# Reviewing minibinder mutations against a phosphoesterase

A phenylalanine flanked by two arginines stands out in one loop of this phosphoesterase target, putting an aromatic ring between positive charges. The binder is a helical miniprotein of 75 residues.

Target sequence: MKNAKKGLPHDDPGNRCQRPDRPIGVISDTHGLLRPEALTLLEGCELILHLGDVGSRDQDAAILERLGELAPMVAVRGNIDTAPWADSLPMTHDFTINGWRLHLVHILAEFDPATPCDAVLHGHSHKPRNEWQDGKLLFNPGAAGKRRFRLPITLGKLWADERGLRGAILHLPL

Starting binder: MTPEELVREVLKEIFVEKGAKEEMVEKFIDEFLNEHFHIPPKIENMSFEEVKAYILKHNPDILEGEAQEIIEEQQ

The two are predicted to dock like this:
Amino acid sequence: MKNAKKGLPHDDPGNRCQRPDRPIGVISDTHGLLRPEALTLLEGCELILHLGDVGSRDQDAAILERLGELAPMVAVRGNIDTAPWADSLPMTHDFTINGWRLHLVHILAEFDPATPCDAVLHGHSHKPRNEWQDGKLLFNPGAAGKRRFRLPITLGKLWADERGLRGAILHLPL
Amino acid sequence: MTPEELVREVLKEIFVEKGAKEEMVEKFIDEFLNEHFHIPPKIENMSFEEVKAYILKHNPDILEGEAQEIIEEQQ
């Protein structure tokens, strides 16, 4: 009997995850503000993903450097990431953790639906999102920077293991 | 008309259609362009309606949030 892809995927030989039971930290839309409460929530994560709009200023590269001190990190480019340091950020990124295929793109409208993936991780709207649609997890950690639109200040955690692909939205304790 | 001028005119129409008073929109257009939208080079080759469709497709939640803020400030 075939196992469903979401159920019990075989580990990718290239997977470098050493602690698959530890969460992946997912943060987005910092817009030049990395809050100390975000760092506290991200302690112990195996990997940190920044889904774009890190910040538009030269000094905002330090946000990625600081996050990288907590865990290995991956970032994609958001629409305001226009300073020269951001030229190295890819517009999208794909990788596999424990057989789960993750697609990172800052603006959901730029996601190509033909892309083979189990989850689309995105930002831009500042709206937290953690829902399954058409067999894919659509996950937006919300915005971790300045408060906008009366939306909460949030980040996310994601587990990708033999129990499945699961997300959680965490409110920063402000 | 520069690409920025075209985008500003499109944003004005979008916010007015969502209920904003024309005199209220300029600072919110400034905020959108500073914090949420970088004008891509391809805008130079797009009509008003093409730019409008592009902006609406890529920013539906941000535009709704900004429009709600404008409407609240109008009261």

Every structure and binding outcome here is computed, and none is measured. Each design is compared with the working design, the best so far. That is initially the starting binder, which has no reliably modelled placement on the target.

## N34→S

Should N34→S be made, recognition of the target is predicted to stay about the same. The small serine in helix 2 only grazes target I80, apparently too little to matter. The working design keeps N34.

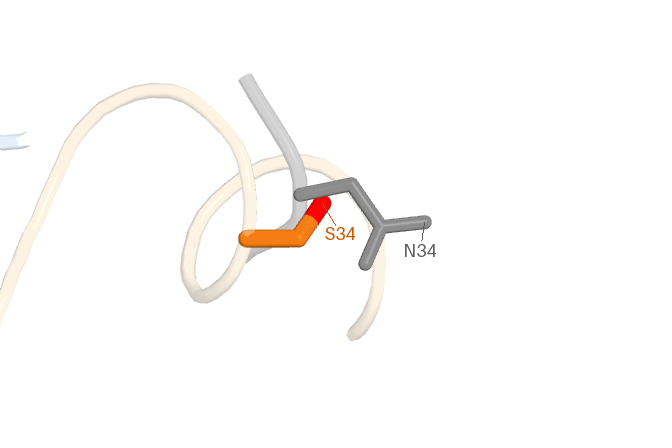
N34→S, with no target residue near enough to draw; close-ups show old side chains in gray, new ones in orange and target residues in blue. Throughout, dashed lines are the polar contacts of just the one model drawn; the description keeps to bonds found in a majority of the models.

## E72→P

When you put E72→P into the binder, predicted affinity falls. Proline lacks a backbone NH and may disturb helix 4, but neither version docks reliably, so contacts offer no explanation. E72 stays.

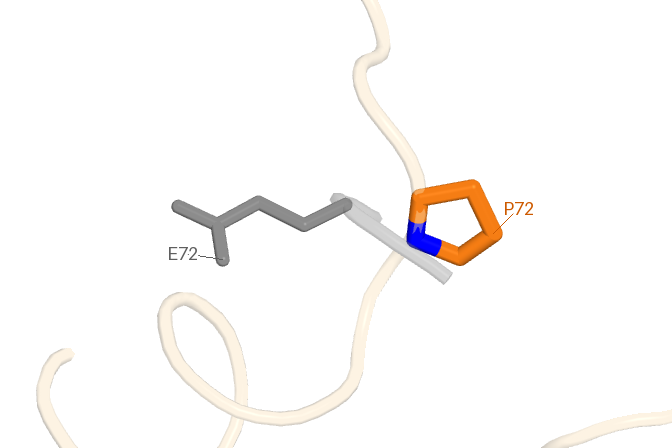
E72→P, with the old binder laid onto the new pose and no target residue near enough to draw.

## Y54→K/K57→E/E66→R

Computed for Y54→K/K57→E/E66→R: weaker binding. These mutations remove an aromatic ring and reverse two charges in helix 4. The placement remains uncertain and the cause unclear. None is kept.

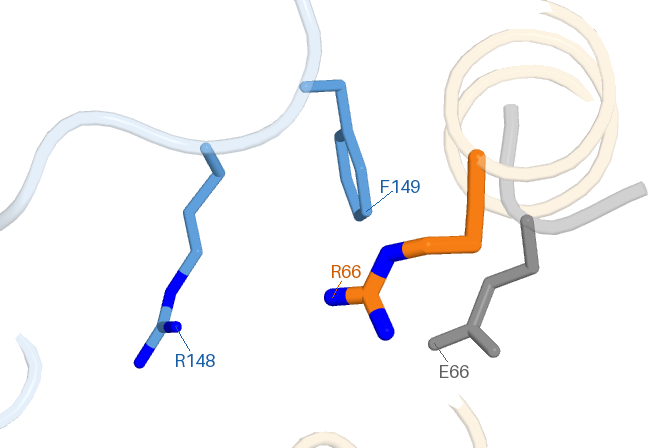
E66→R, shown with target R148 and F149.

## F37→Y/E69→A/E72→L

When F37→Y/E69→A/E72→L is introduced, the modelled complex is weaker. A loop residue gains a hydroxyl and helix 4 loses two acids, with no dependable interface to interpret. The starting binder remains the working design.

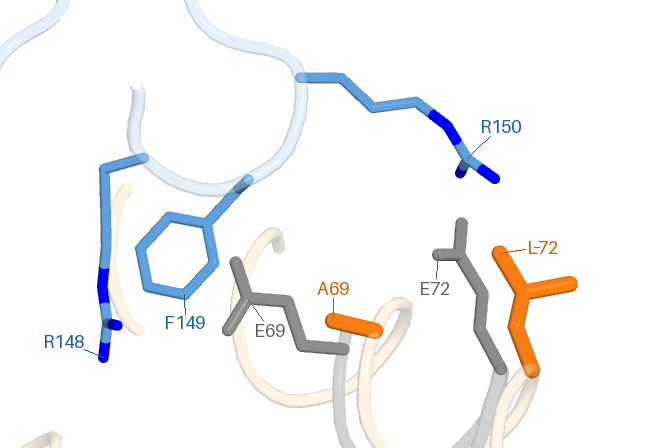
E69→A and E72→L, shown with target R148, F149 and R150.

## H36→F/H58→R

After H36→F/H58→R, the binder is predicted to bind far more tightly, and a well-defined interface appears. In helix 2, F36 rests against target H126, R148 and F149 and makes a backbone hydrogen bond to N79. In helix 4, R58 lies along target I107 and A109, forms a salt bridge with E110 and makes a backbone hydrogen bond to H124.

Phenylalanine plausibly suits the flat faces of rings and a guanidinium group, while arginine offers a nonpolar stem with a charged tip. This design cannot divide the credit between them. Both enter the working design.

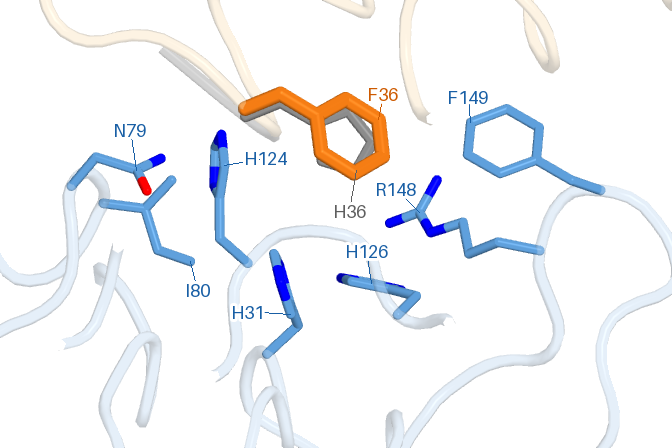
H36→F, shown with target H31, N79, I80, H124, H126, R148 and F149.

## E31→K/E35→D/K57→Q

Should E31→K/E35→D/K57→Q be made, predicted recognition deteriorates. In helix 2, K31 gives up the glutamate's salt bridge to target R148. The shorter D35 still pairs with R148 but loses the hydrogen bond to target H31. In helix 4, Q57 only brushes target A109, where lysine sat against it, and binder D61 leaves target S125. Any of these losses could contribute, and the set is dropped.

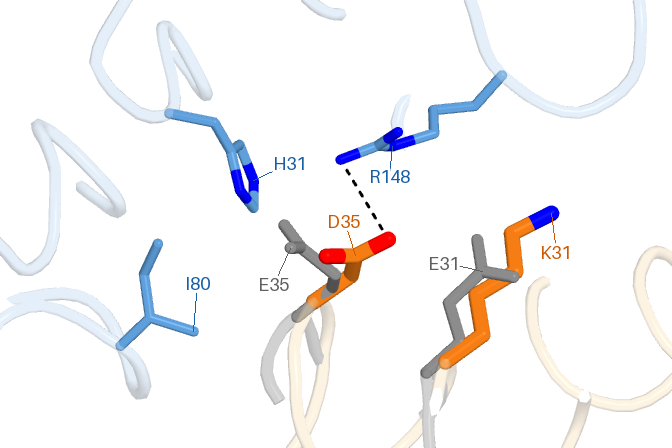
E35→D and E31→K, shown with target H31, I80 and R148.

## F36→Q

When you put F36→Q into the binder, predicted affinity falls sharply. The backbone hydrogen bond to target N79 survives, but the packing against H126, R148 and F149 disappears. Binder E35 also loses its salt bridge to R148. New polar contacts from binder E35, E66 and E69 do not compensate, suggesting that the ring itself matters. F36 stays.

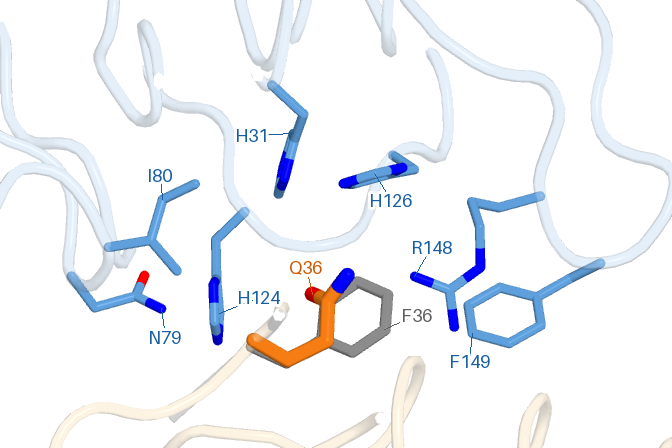
F36→Q, shown with target H31, N79, I80, H124, H126, R148 and F149.

## F36→E/R58→Y/G65→F

Computed for F36→E/R58→Y/G65→F: weaker binding. E36 trades the ring's packing for a salt bridge to target R148, and brings negative charge close to target D53. Y58 covers the same patch as arginine but cannot form a salt bridge with E110. In helix 4, F65 reaches target K127, F149 and L151, whereas glycine only skimmed F149.

Elsewhere, binder E66 replaces E35 as a partner of R148, and binder K57 and I62 lose packing. The net loss could hide a helpful mutation, but none is carried forward.

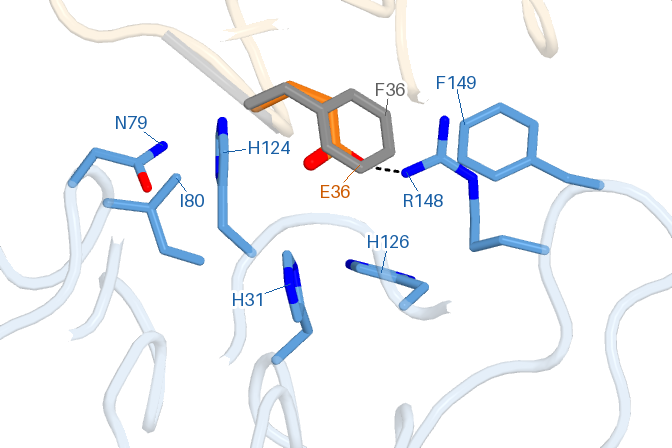
F36→E, shown with target H31, N79, I80, H124, H126, R148 and F149.

## R58→N

When R58→N is introduced, the modelled complex is far weaker, and the binder no longer settles in a clear position. Short, neutral asparagine probably can neither cover target I107 and A109 nor replace the charge pairing with E110. R58 stays.

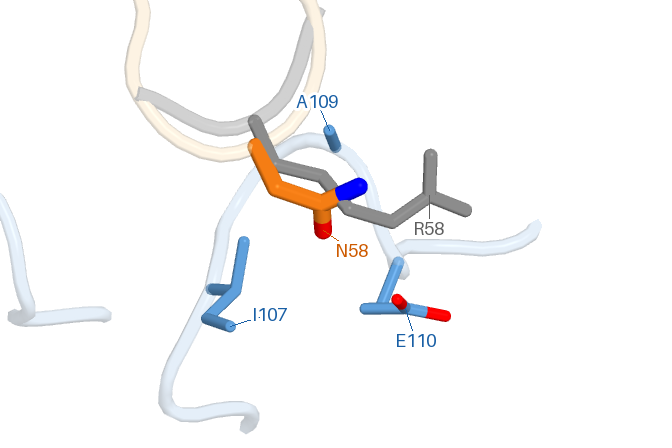
R58→N, laid onto the earlier design's pose, with target I107, A109 and E110.

## F28→H

After F28→H, the binder is expected to bind more tightly. Neither side chain at this helix 2 position touches the target consistently, so the contacts do not explain the gain. H28 joins the working design.

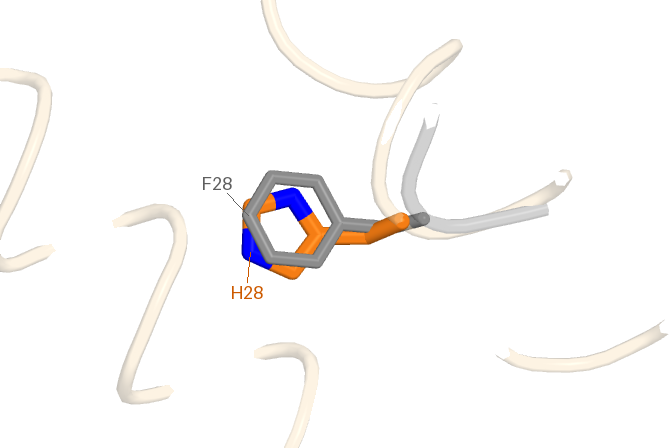
F28→H, with no target residue near enough to draw.

## N34→K/E66→M/Q68→R

Should N34→K/E66→M/Q68→R be made, recognition is expected to improve. K34 just reaches target I80, M66 leans on target F149 as glutamate did, and R68, like glutamine, makes no lasting contact. Nearby, binder E31 gains a salt bridge to target R148 and E35 gains packing against it.

The benefit may be indirect, or methionine may be a better neighbour for the F149 ring. No mutation is isolated, and all three are kept.

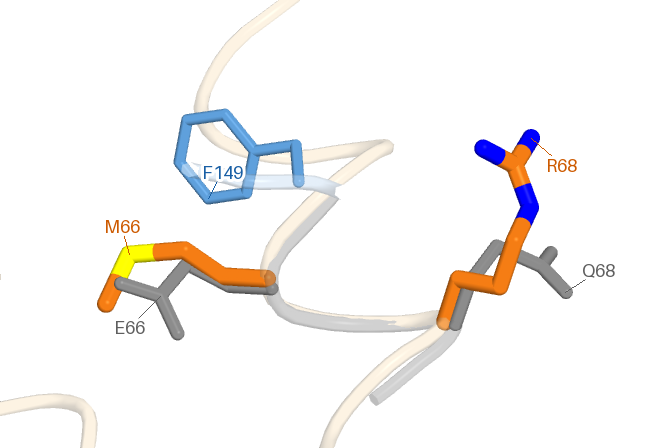
E66→M and Q68→R, shown with target F149.

## F36→T

When you put F36→T into the binder, predicted affinity falls. Threonine keeps the backbone hydrogen bond to target N79 and adds a hydrogen bond to R148, but loses the packing against H126, R148 and F149. Binder E35 also lets go of R148. As with glutamine, polar contacts seem a poor substitute for the ring, and F36 is retained.

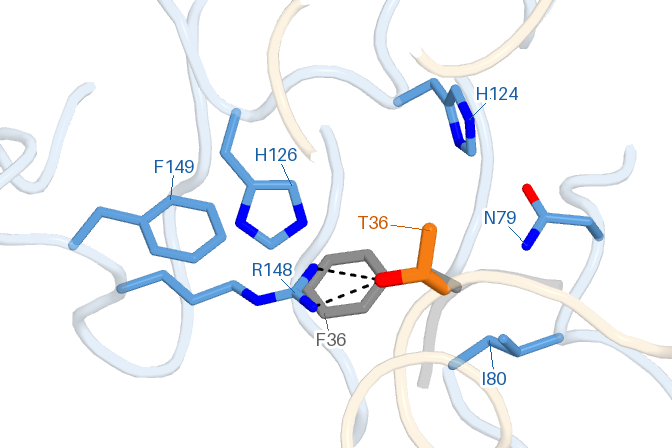
F36→T, shown with target N79, I80, H124, H126, R148 and F149.

## G65→W

Computed for G65→W: tighter binding. Where glycine hardly met target F149, tryptophan spreads against R148, F149 and L151 and hydrogen-bonds to the backbone of S125. Contact with F149 shifts along the binder, from F36, I62 and M66 to R68 and E72.

The indole probably fills space that glycine left empty, and it may also steady helix 4. The earlier F65 reached a similar patch, but its accompanying mutations prevent a direct comparison. W65 enters the working design.

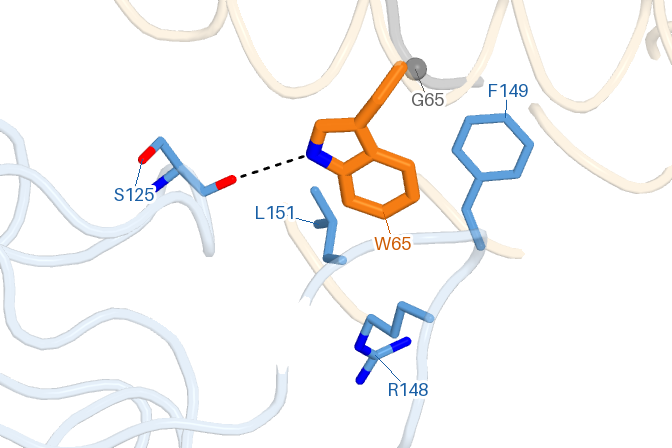
G65→W, shown with target S125, R148, F149 and L151.

## E35→Q/I62→A/R68→P

When E35→Q/I62→A/R68→P is introduced, the modelled complex is far weaker and its arrangement becomes uncertain. Q35 removes the charge that paired with target R148, A62 shortens a side chain resting on target H124 and S125, and P68 puts proline into helix 4 beside target F149. Each is a plausible cause, and none is adopted.

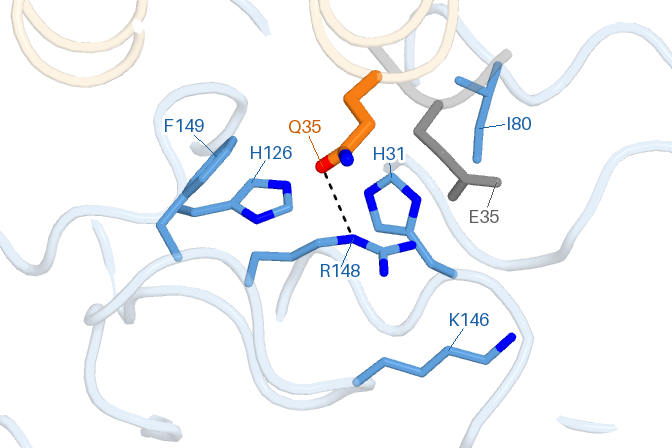
E35→Q, shown with target H31, I80, H126, K146, R148 and F149.

## I62→S

After I62→S, the binder is predicted to bind more loosely. Isoleucine fits against target H124 and S125, while serine makes no persistent contact. Nonpolar bulk appears useful at this point on helix 4, so I62 stays.

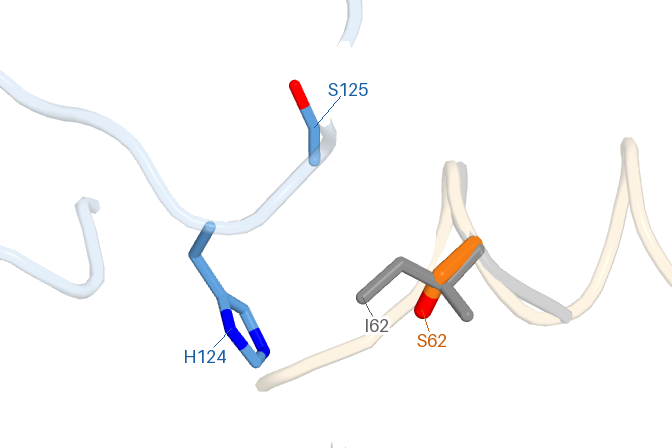
I62→S, shown with target H124 and S125.

## K34→V

Should K34→V be made, predicted recognition deteriorates greatly. Lysine only grazed target I80, but valine meets target R57 and the wider interface changes. Binder D61 leaves target S125 and K127 for R129, W65 loses target R148, and binder H28 and E69 pick up target F149 and R150, respectively.

This suggests a shifted, less favorable docking. Valine's poor fit to helices might contribute, though the contacts do not establish why the shift occurs. K34 stays.

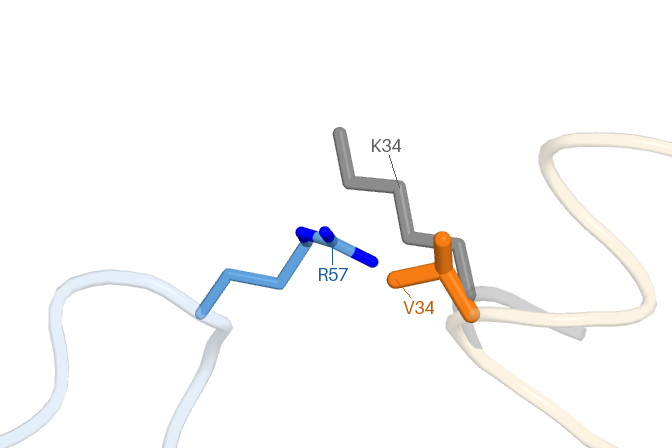
K34→V, shown with target R57.

## E31→F/E35→P/R58→N

When you put E31→F/E35→P/R58→N into the binder, predicted affinity falls steeply and no reliable placement remains. The set removes the acids that paired with target R148, puts proline in helix 2 and takes away the arginine that met target E110. R58→N alone was already very damaging in an earlier design, so the cost of the other two is unknown. The working design is unchanged.

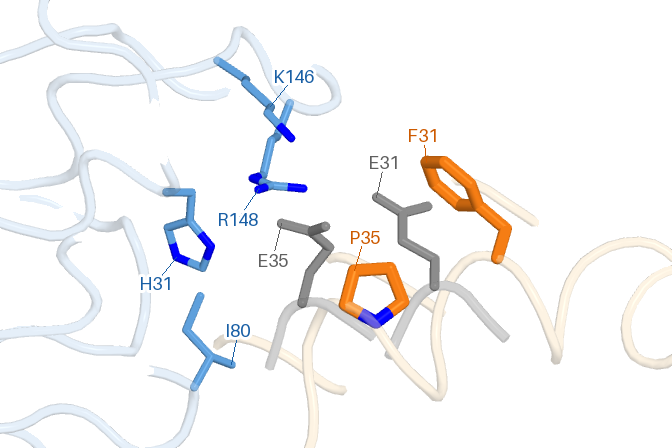
E35→P and E31→F, laid onto the earlier design's pose, with target H31, I80, K146 and R148.

## What the target wants

The best design overall carries F28→H/N34→K/H36→F/H58→R/G65→W/E66→M/Q68→R. It has a confidently modelled interface and is predicted to bind far better than the starting binder.

Final binder: MTPEELVREVLKEIFVEKGAKEEMVEKHIDEFLKEFFHIPPKIENMSFEEVKAYILKRNPDILEWMAREIIEEQQ

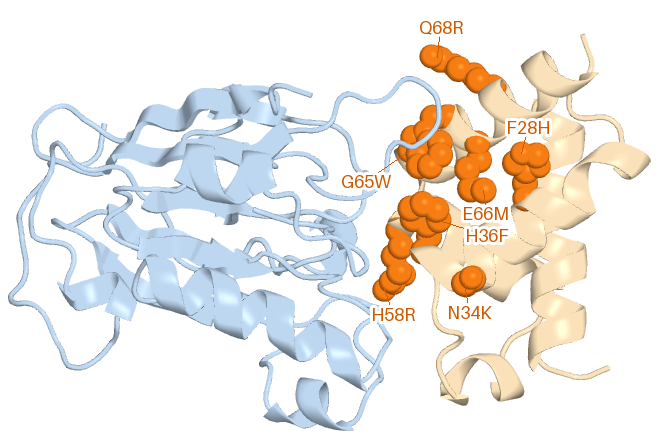
The whole final complex, with the target pale blue, the binder pale orange and side chains that differ from the start as orange spheres.

The predictions favor a binder that meets this largely loop-built site with helices 2 and 4. Single mutations support phenylalanine at binder position 36, against target H126 and R148, and arginine at 58, spanning target I107 and E110. They also support isoleucine at 62, against target H124 and S125, and tryptophan at 65, against target R148, F149 and L151.

Around these anchors, the models pair binder acids with the target's basic residues: E31 and E35 with R148, D61 with K127, and E72 with R150. Binder R68, E69 and E72 also line target F149. The evidence here is softer, since none of these positions is mutated alone in a well-defined complex. H28 is favored for reasons the contacts leave open.

The predictions argue against polar replacements for binder F36, short polar side chains at 58 or 62, and valine at 34. Every design that puts proline in a helix also fares worse, although proline is never isolated as the cause in a reliably docked binder.